Mutational analysis of an antibody Fv designed against a FecR C-terminal domain-containing protein

The target came from the FecR C-terminal domain-containing protein of Williamwhitmania taraxaci: MPNGSKVSFFYREAPLYEVFQEIERQYNVRIQSMGISNRTYTGFFRKGNLKETLDLVCQPMSLTYSIQGRMVTIK

The starting Fv was: VH: QVQLQQSGPELVRPGASVKISCKASGYNFLNRLFNWVKQRPGQGLEWIGWIYPRISLTKYNEKFKGKATLTVDKSSSTAFMQLSSLTSEDSAVYFCATQKLNGMEYWGQGTTVTVSS VL: DIVMTQAAFSNPVTLGTSASISCRSSKSLDKSNGVIKLYWYLQRPGQSPQLLIYRASNRASGVPDRFSGSGSGTDFALRISRVEAEDVGVYYCGQSSDDPDTFGTGTKLELK

Modelled complex:
């Protein structure tokens, strides 16, 4: 991407654990998930705010999340 | 319940352009990739590219860059493929197919394009 | 581009017996994340392709359990136990591990 302040991440049938790891790195959070990290994700997020990113990943997958401090729980 | 309805057959002259449509229903249009696939008579399948409707992000097979242009209309939940500078090599059936989780899970019925002088 | 190689025809089969269709890729489809993006599609006469198998060995929704996929690296197979008349058609393998997506040339399943 030519704009260094807008980092984009596209996934095509990637395991959710890779997506979660990238979110952890980009936002300095820890993600805890139960038995779903093997499912695959196809979609896109651009680094913006954490809630927007989680909505883009979780909503298409019928997942919910909660945020407490630097901990994100996804189920 | 996912359905992809493609536009009807096209008979076109060499050098012209054609735009075929793929109307989606039964799911959130923004949440799936639209793939386009070419099938010539008696031949296999060739992947043309995909478009991700949420942000109109595209990826093309290099073979089809300059030939195919992928677009979407979010308000009508419709994906489009325009083929330009048509030759007899472009005569084929063209499919749209959605991908969410596991490959190309749902396919349109196909659109036959016939390029003849 | 990854070339996906299939024989044009399977040996003709008798209803109720098993068939096996092979697919070879010109490059390993293995990935460090364990996701092998290898698919099987069936195109019945006059119809659109139908996804049968994803990630080499997983059946798509609604696909009978007599279809099974196997393989890794460069060698893959689709097995059909108890072949039925509705299984007649052309079987394509496809890959999404490397850009661009590519398909095999198709293997036609015929009944005796």
């Amino acid at each position: 991407m030519p704009n260094g302040s807008k980092v984009s991440f596209f996934y095509r049938e990637a395991p959710l654990y890779e997506v979660f790891q990238e979110i952890e790195r980009q936002y300095n959070v820890r993600i805890q998930s139960m038995g779903i990290s093997n499912r695959t994700y196809t979609g896109f997020f651009r680094k913006g705010n954490l809630k927007e990113t989680l909505d883009l990943v979780c909503q298409p997958m019928s997942l919910t999340y909660s945020i407490q401090g630097r901990m994100v729980t996804i189920k | 319940q996912v359905q992809l309805q493609q536009s009807g057959p096209e008979l076109v002259r060499p050098g012209a352009s054609v735009k075929i449509s793929c109307k989606a229903s039964g799911y959130n249009f923004l949440n799936r990739l639209f793939n386009w696939v070419k099938q010539r008579p008696g031949q296999g399948l060739e992947w043309i590219g995909w478009i991700y409707p949420r942000i109109s992000l595209t990826k093309y097979n290099e073979k089809f860059k300059g030939k195919a242009t992928l677009t979407v209309d979010k308000s009508s939940s419709t994906a489009f493929m325009q083929l330009s500078s048509l030759t007899s090599e472009d005569s084929a059936v063209y499919f749209c197919a959605t991908q969410k989780l596991n490959g190309m899970e749902y396919w349109g019925q196909g659109t036959t394009v016939t390029v003849s002088s | 581009d990854i070339v996906m190689t299939q024989a044009a025809f399977s040996n003709p089969v008798t209803l109720g017996t098993s068939a096996s269709i092979s697919c070879r890729s010109s490059k390993s489809l293995d990935k460090s994340n364990g996701v092998i993006k290898l698919y099987w599609y069936l195109q019945r006469p006059g119809q659109s392709p139908q996804l049968l198998i994803y990630r080499a060995s997983n059946r798509a929704s609604g696909v009978p359990d007599r279809f099974s996929g196997s393989g890794s690296g460069t060698d893959f197979a689709l097995r059909i136990s108890r072949v039925e008349a509705e299984d007649v058609g052309v079987y394509y393998c496809g890959q999404s591990s490397d850009d661009p997506d590519t398909f095999g040339t198709g293997t036609k399943l015929e009944l005796k």

The site comprised strand residues, including Phe10, Arg12, Glu13, Pro15, Thr40 and Thr42 to Phe44, bordered by a loop and by helices bearing Tyr17, Glu18, Leu56 and Pro60. Binder residues are marked VH or VL, and unmarked residues belong to the target. Numbering is sequential along each chain. All structures and binding changes were computational predictions rather than measurements.

1. In VH L33K/N102Y/M104V, the mutations replaced VH Leu33, which lay against Phe10, Arg12 and Thr42, VH Asn102, which grazed Glu13 and Thr40, and the non-contacting VH Met104. With these in place, predicted binding fell sharply. No reliable pose emerged, possibly because lysine brought a positive charge beside Arg12.

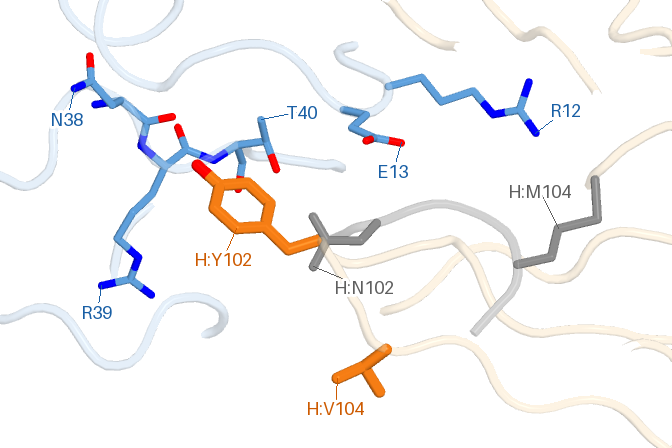
VH N102Y/M104V overlaid on the parent pose near Glu13 and Thr40, with old side chains gray, new ones orange and target residues blue. These views use one predicted model apiece and draw its polar contacts as dashes; the text counts only contacts that most of the models share.

2. VH Y52F/K100L was combined with VL N33G. VH Tyr52 had covered Phe10, Gly43 and Phe44, VH Lys100 had hydrogen-bonded to Thr42 and the Pro60 backbone, and VL Asn33 had met Pro15, Tyr17 and Glu18. The modelled interaction roughly matched that of the parent, which was retained. Phenylalanine kept the tyrosine's contacts, while the other positions kept only their backbone bonds to Thr42 and Tyr17, suggesting that the lost polar groups were dispensable.

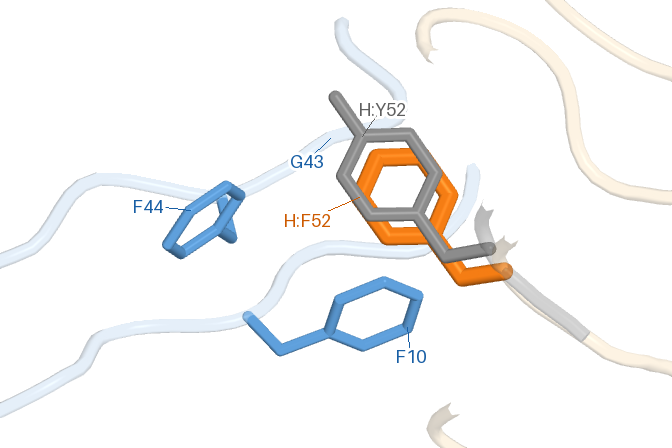
VH Y52F beside Phe10, Gly43 and Phe44.

3. VH Y52R/I55T with VL Y54Q altered VH Tyr52 and VH Ile55, both resting on Phe44, and the non-contacting framework residue VL Tyr54. The binder was predicted to attach far less firmly. It could not be placed with confidence, perhaps because polar side chains suited the aromatic patch poorly.

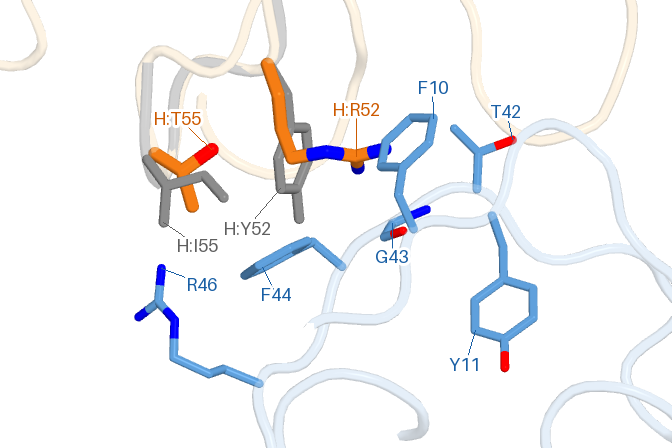
VH Y52R/I55T overlaid on the parent pose near Phe10 and Phe44.

4. VH N35H/Y52G changed VH Asn35, a hydrogen-bond partner of Arg12, and removed the ring over Phe10, Gly43 and Phe44. In the model, this variant performed far worse than the parent. Its pose was uncertain, but lost aromatic packing or crowding of Arg12 could have been responsible.

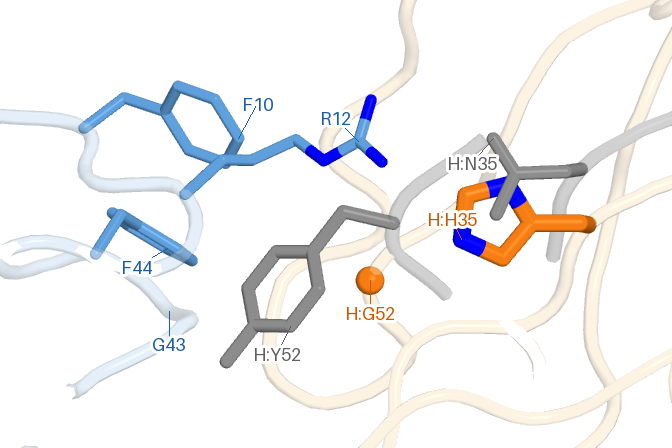
VH N35H/Y52G with Phe10, Arg12 and Phe44.

5. VH L33A/K100R with VL K37T replaced VH Leu33 over Phe10, Arg12 and Thr42, VH Lys100 beside Thr42 and Pro60, and VL Lys37, which touched Glu13 and bonded to the Arg12 backbone. Computed binding dropped steeply. No dependable pose was found; the shorter alanine and threonine may have left gaps around Arg12.

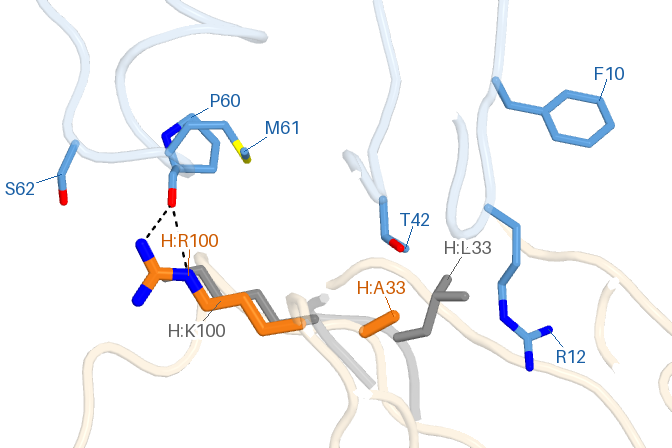
VH L33A/K100R with Phe10, Arg12, Thr42 and Pro60.

6. VH W50K accompanied VL N33D/Y39M. VH Trp50 had lain against Phe10 and Arg12, while the VL Asn33 and VL Tyr39 side chains had hydrogen-bonded to Glu18 and Glu13, respectively. The predicted interaction was much weaker than the parent's. Its geometry was unresolved, although lysine near Arg12 and aspartate near Glu18 suggested charge repulsion.

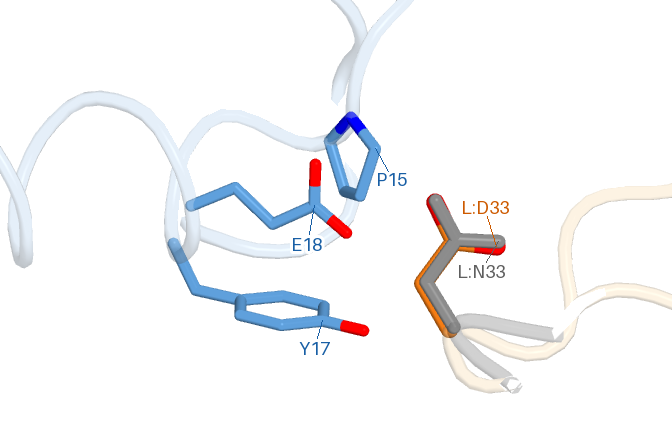
VL N33D overlaid on the parent pose near Pro15, Tyr17 and Glu18.

7. VH R54Y/L57V with VL D101S changed VH Arg54 on Leu56, VH Leu57 on Phe10, and VL Asp101, which formed a salt bridge with Arg12. The binder was expected to attach much less firmly. No trustworthy pose resulted, and depriving Arg12 of its counter-charge was one plausible cause.

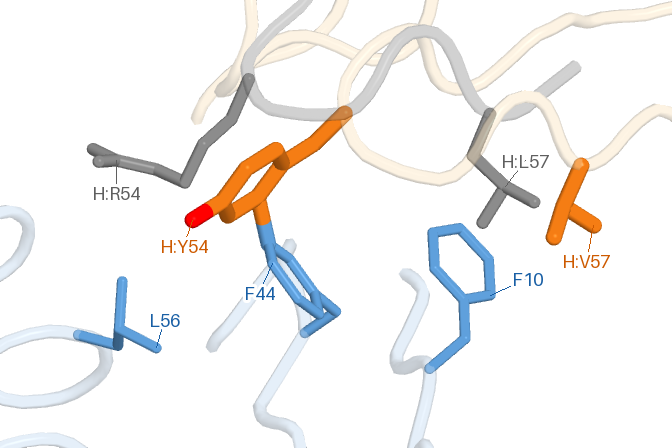
VH R54Y/L57V with Phe10, Phe44 and Leu56.

8. VH Q99E/K100P/L101G lay in CDR-H3, where VH Gln99 had hydrogen-bonded to Arg12 and Glu13, VH Lys100 to Thr42 and Pro60, and VH Leu101 to Thr40 while touching Met61. The variant was predicted to outperform the parent and replaced it. VH Glu99 formed a salt bridge with Arg12, despite lying near the like-charged Glu13, and VH Gly101 kept the backbone bond to Thr40. VH Pro100 only brushed Thr42, and several contacts disappeared. Charge pairing or an altered loop shape may have outweighed these losses.

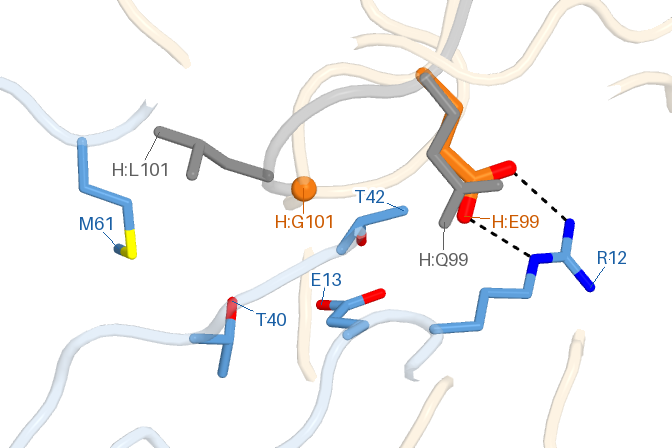
VH Q99E/L101G with Arg12, Glu13, Thr40 and Met61.

9. VH M104S with VL V35L changed the non-contacting VH Met104 and VL Val35, which touched Pro15. With both in place, predicted binding rose, and this variant became the parent. VL Leu35 spanned Pro15 and Thr40, while VH Ser104 made no steady contact. Elsewhere, VH Trp50 regained Arg12, VH Pro100 met Glu13 and VH Asn102 met Arg39, whereas VH Glu99 lost both its salt bridge and its closeness to Glu13. Leucine's reach or a resettled CDR-H3 could have explained the gain.

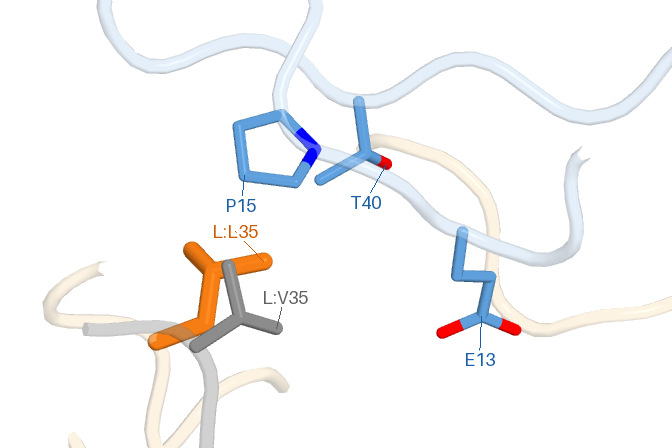
VL V35L with Glu13, Pro15 and Thr40.

10. VH N31H/F34Y was joined by VL D99S. Of the replaced residues, only VH Asn31 had steadily touched the target, at Pro60. The modelled interaction was stronger than the parent's, and all three mutations were carried forward. VH His31 lay against both Gln59 and Pro60, so its ring probably covered the helix better, although the other mutations may have acted indirectly.

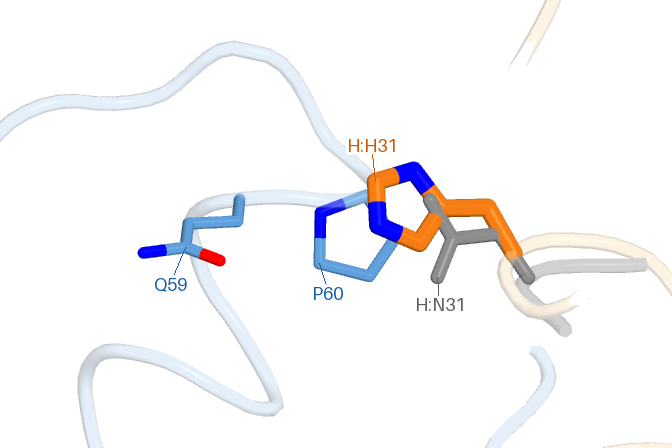
VH N31H beside Gln59 and Pro60.

11. VH Y52V/E99Q with VL Y39H replaced VH Tyr52 on the aromatic patch, VH Glu99, now against Thr42, and VL Tyr39, bonded to Glu13. The binder was predicted to hold far less firmly. VH Val52 reached only Phe10, and VL His39 scarcely met Glu13. VH Gln99 recovered hydrogen bonds to Arg12 and Glu13, which apparently could not compensate.

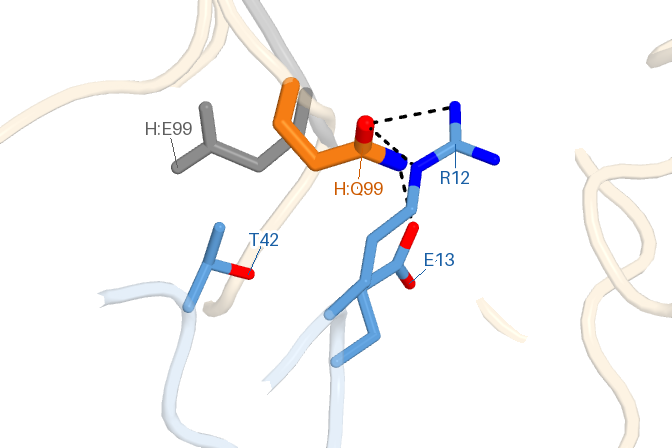
VH E99Q with Arg12, Glu13 and Thr42.

12. VH N28T/H31N with VL L35I altered the non-contacting VH Asn28, VH His31 on Gln59 and Pro60, and VL Leu35 on Pro15 and Thr40. The variant's computed performance was worse than the parent's. VH Asn31 lost Gln59 and VL Ile35 lost Thr40, consistent with reach mattering at one or both positions.

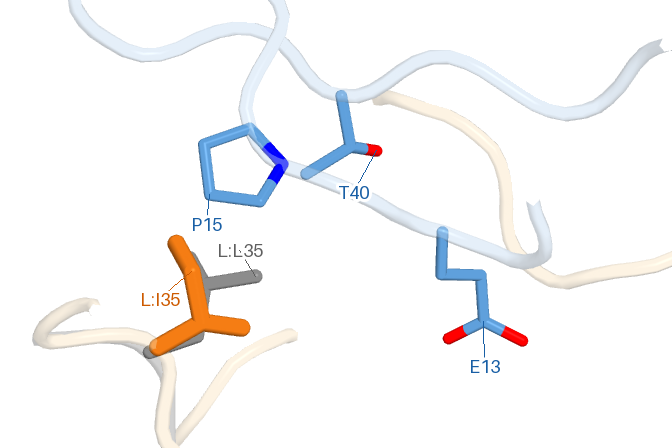
VL L35I with Glu13, Pro15 and Thr40.

13. VH H31D/E99T replaced VH His31, against Gln59 and Pro60, and VH Glu99, against Thr42. With this pair in place, predicted binding fell. VH Asp31 kept only Pro60, and VH Thr99 touched Glu13 instead of Thr42. Shorter side chains may again have covered the site less well.

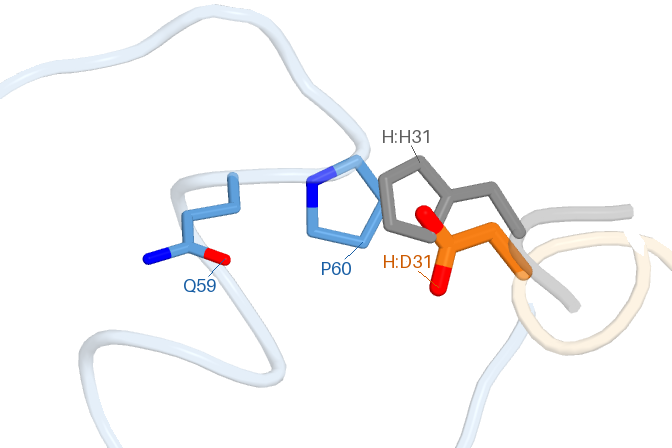
VH H31D beside Gln59 and Pro60.

14. VH G101N was paired with VL Y39N/S96G. VH Gly101 had grazed Thr40, VL Tyr39 had bonded to Glu13, and VL Ser96 had brushed Arg12 and Glu13. The computed interaction was far weaker than the parent's. VH Asn101 and VL Gly96 made only marginal contacts, and VL Asn39, probably too short to reach Glu13, made no steady one.

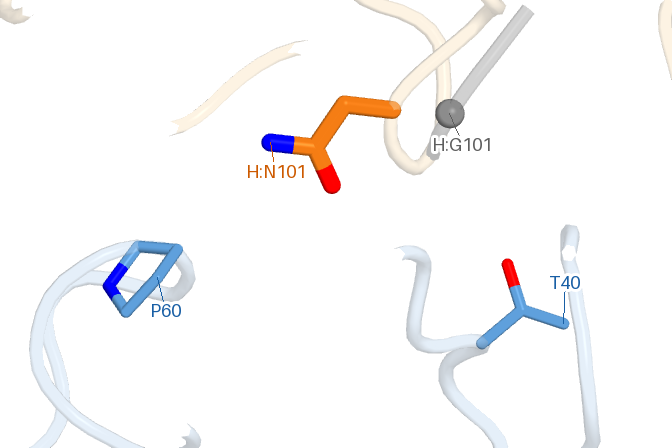
VH G101N with Thr40 and Pro60.

15. VH G101F with VL S96A changed two residues in light contact, VH Gly101 with Thr40 and VL Ser96 with Arg12 and Glu13. The binder was expected to attach far less firmly. VH Phe101 nevertheless lay against Pro60 and Met61, and VL Arg55 gained a salt bridge with Glu13, while VH His31 lost Gln59. These contacts did not explain so large a decline; the loop may have needed glycine's flexibility, or the serine may have mattered.

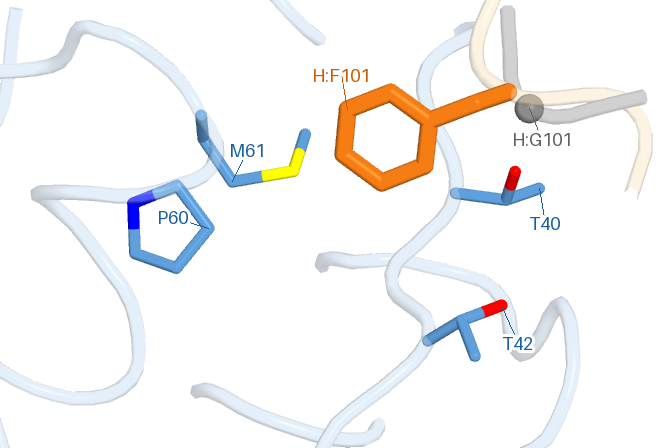
VH G101F with Thr40, Pro60 and Met61.

16. VH Y52W with VL K37R enlarged VH Tyr52, over Phe10, Gly43 and Phe44, and VL Lys37, bonded to the Arg12 and Glu13 backbone. In the model, the variant performed much worse than the parent. Tryptophan added Tyr11 and Thr42, but arginine lost the Arg12 bond and VL Leu35 left Thr40. Extra bulk at either position may have disturbed the fit.

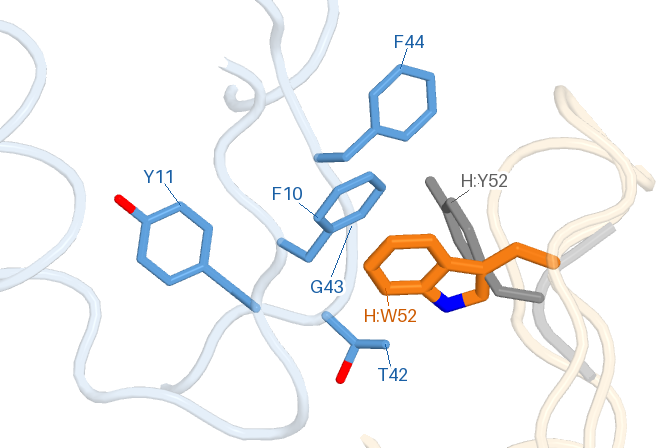
VH Y52W with Phe10, Tyr11, Thr42 and Phe44.

17. VH P100G with VL L35F/Y39W replaced VH Pro100 and VL Tyr39, both contacting Glu13, and VL Leu35 on Pro15 and Thr40. Predicted binding fell sharply. VL Phe35 kept the leucine's partners, but VH Gly100 and VL Trp39 lost Glu13. VL Lys37 and VL Arg55 also lost bonds to Glu13 and Thr40, respectively, which new bonds from VH Asn102 and VL Asn33 seemingly did not offset.

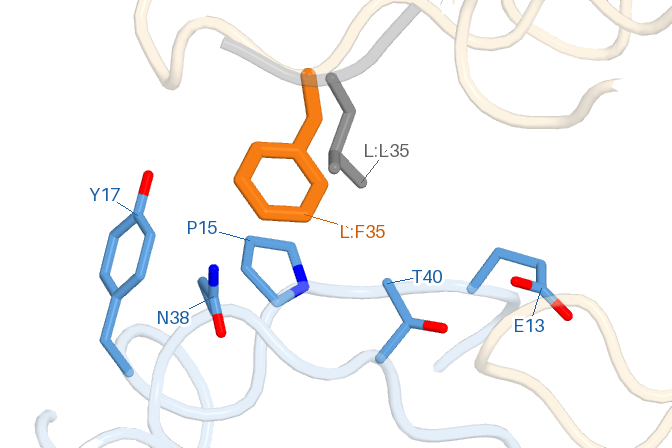
VL L35F with Pro15, Tyr17 and Thr40.

The best design was variant 10, which carried VH N31H/F34Y/Q99E/K100P/L101G/M104S and VL V35L/D99S. Its interface was modelled with confidence, and its predicted binding far exceeded that of the starting Fv. Its sequence was: VH: QVQLQQSGPELVRPGASVKISCKASGYNFLHRLYNWVKQRPGQGLEWIGWIYPRISLTKYNEKFKGKATLTVDKSSSTAFMQLSSLTSEDSAVYFCATEPGNGSEYWGQGTTVTVSS VL: DIVMTQAAFSNPVTLGTSASISCRSSKSLDKSNGLIKLYWYLQRPGQSPQLLIYRASNRASGVPDRFSGSGSGTDFALRISRVEAEDVGVYYCGQSSDSPDTFGTGTKLELK

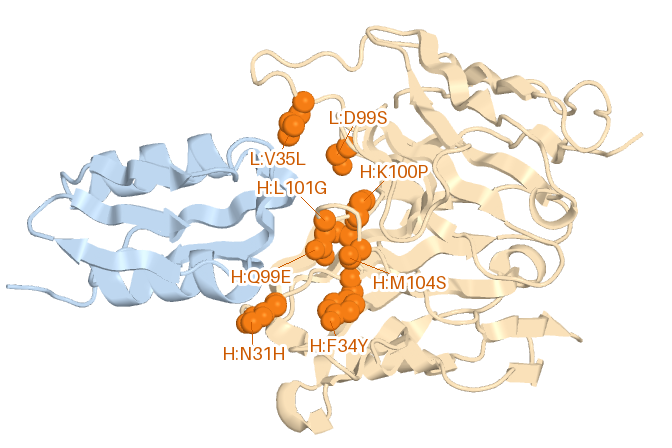
The final complex, with the target pale blue, the binder pale orange and side chains differing from the start as orange spheres.

Overall, the predictions favored hydrophobic cover for Phe10 and Phe44, supplied by VH Trp50, VH Ile55, VH Leu57 and tyrosine or phenylalanine at VH position 52. They favored enclosing Arg12 with VH Leu33 and VH Trp50, a hydrogen bond from VH Asn35 and a counter-charge from VL Asp101, while VL Lys37 and VL Tyr39 held Glu13. The gains accompanied VH His31 across Gln59 and Pro60, VL Leu35 across Pro15 and Thr40, and glutamate, proline and glycine at VH positions 99 to 101.

The predictions disfavored positive charge at VH positions 33, 50 and 52, a much smaller or larger residue at VH position 52, and renewed bulk at VH position 101. Every variant that replaced VL Lys37 or VL Tyr39 also fared far worse. Because mutations were always combined, these preferences remained inferences, but they pointed to preserving the fit around Arg12, Glu13 and the aromatic patch rather than simply adding contacts.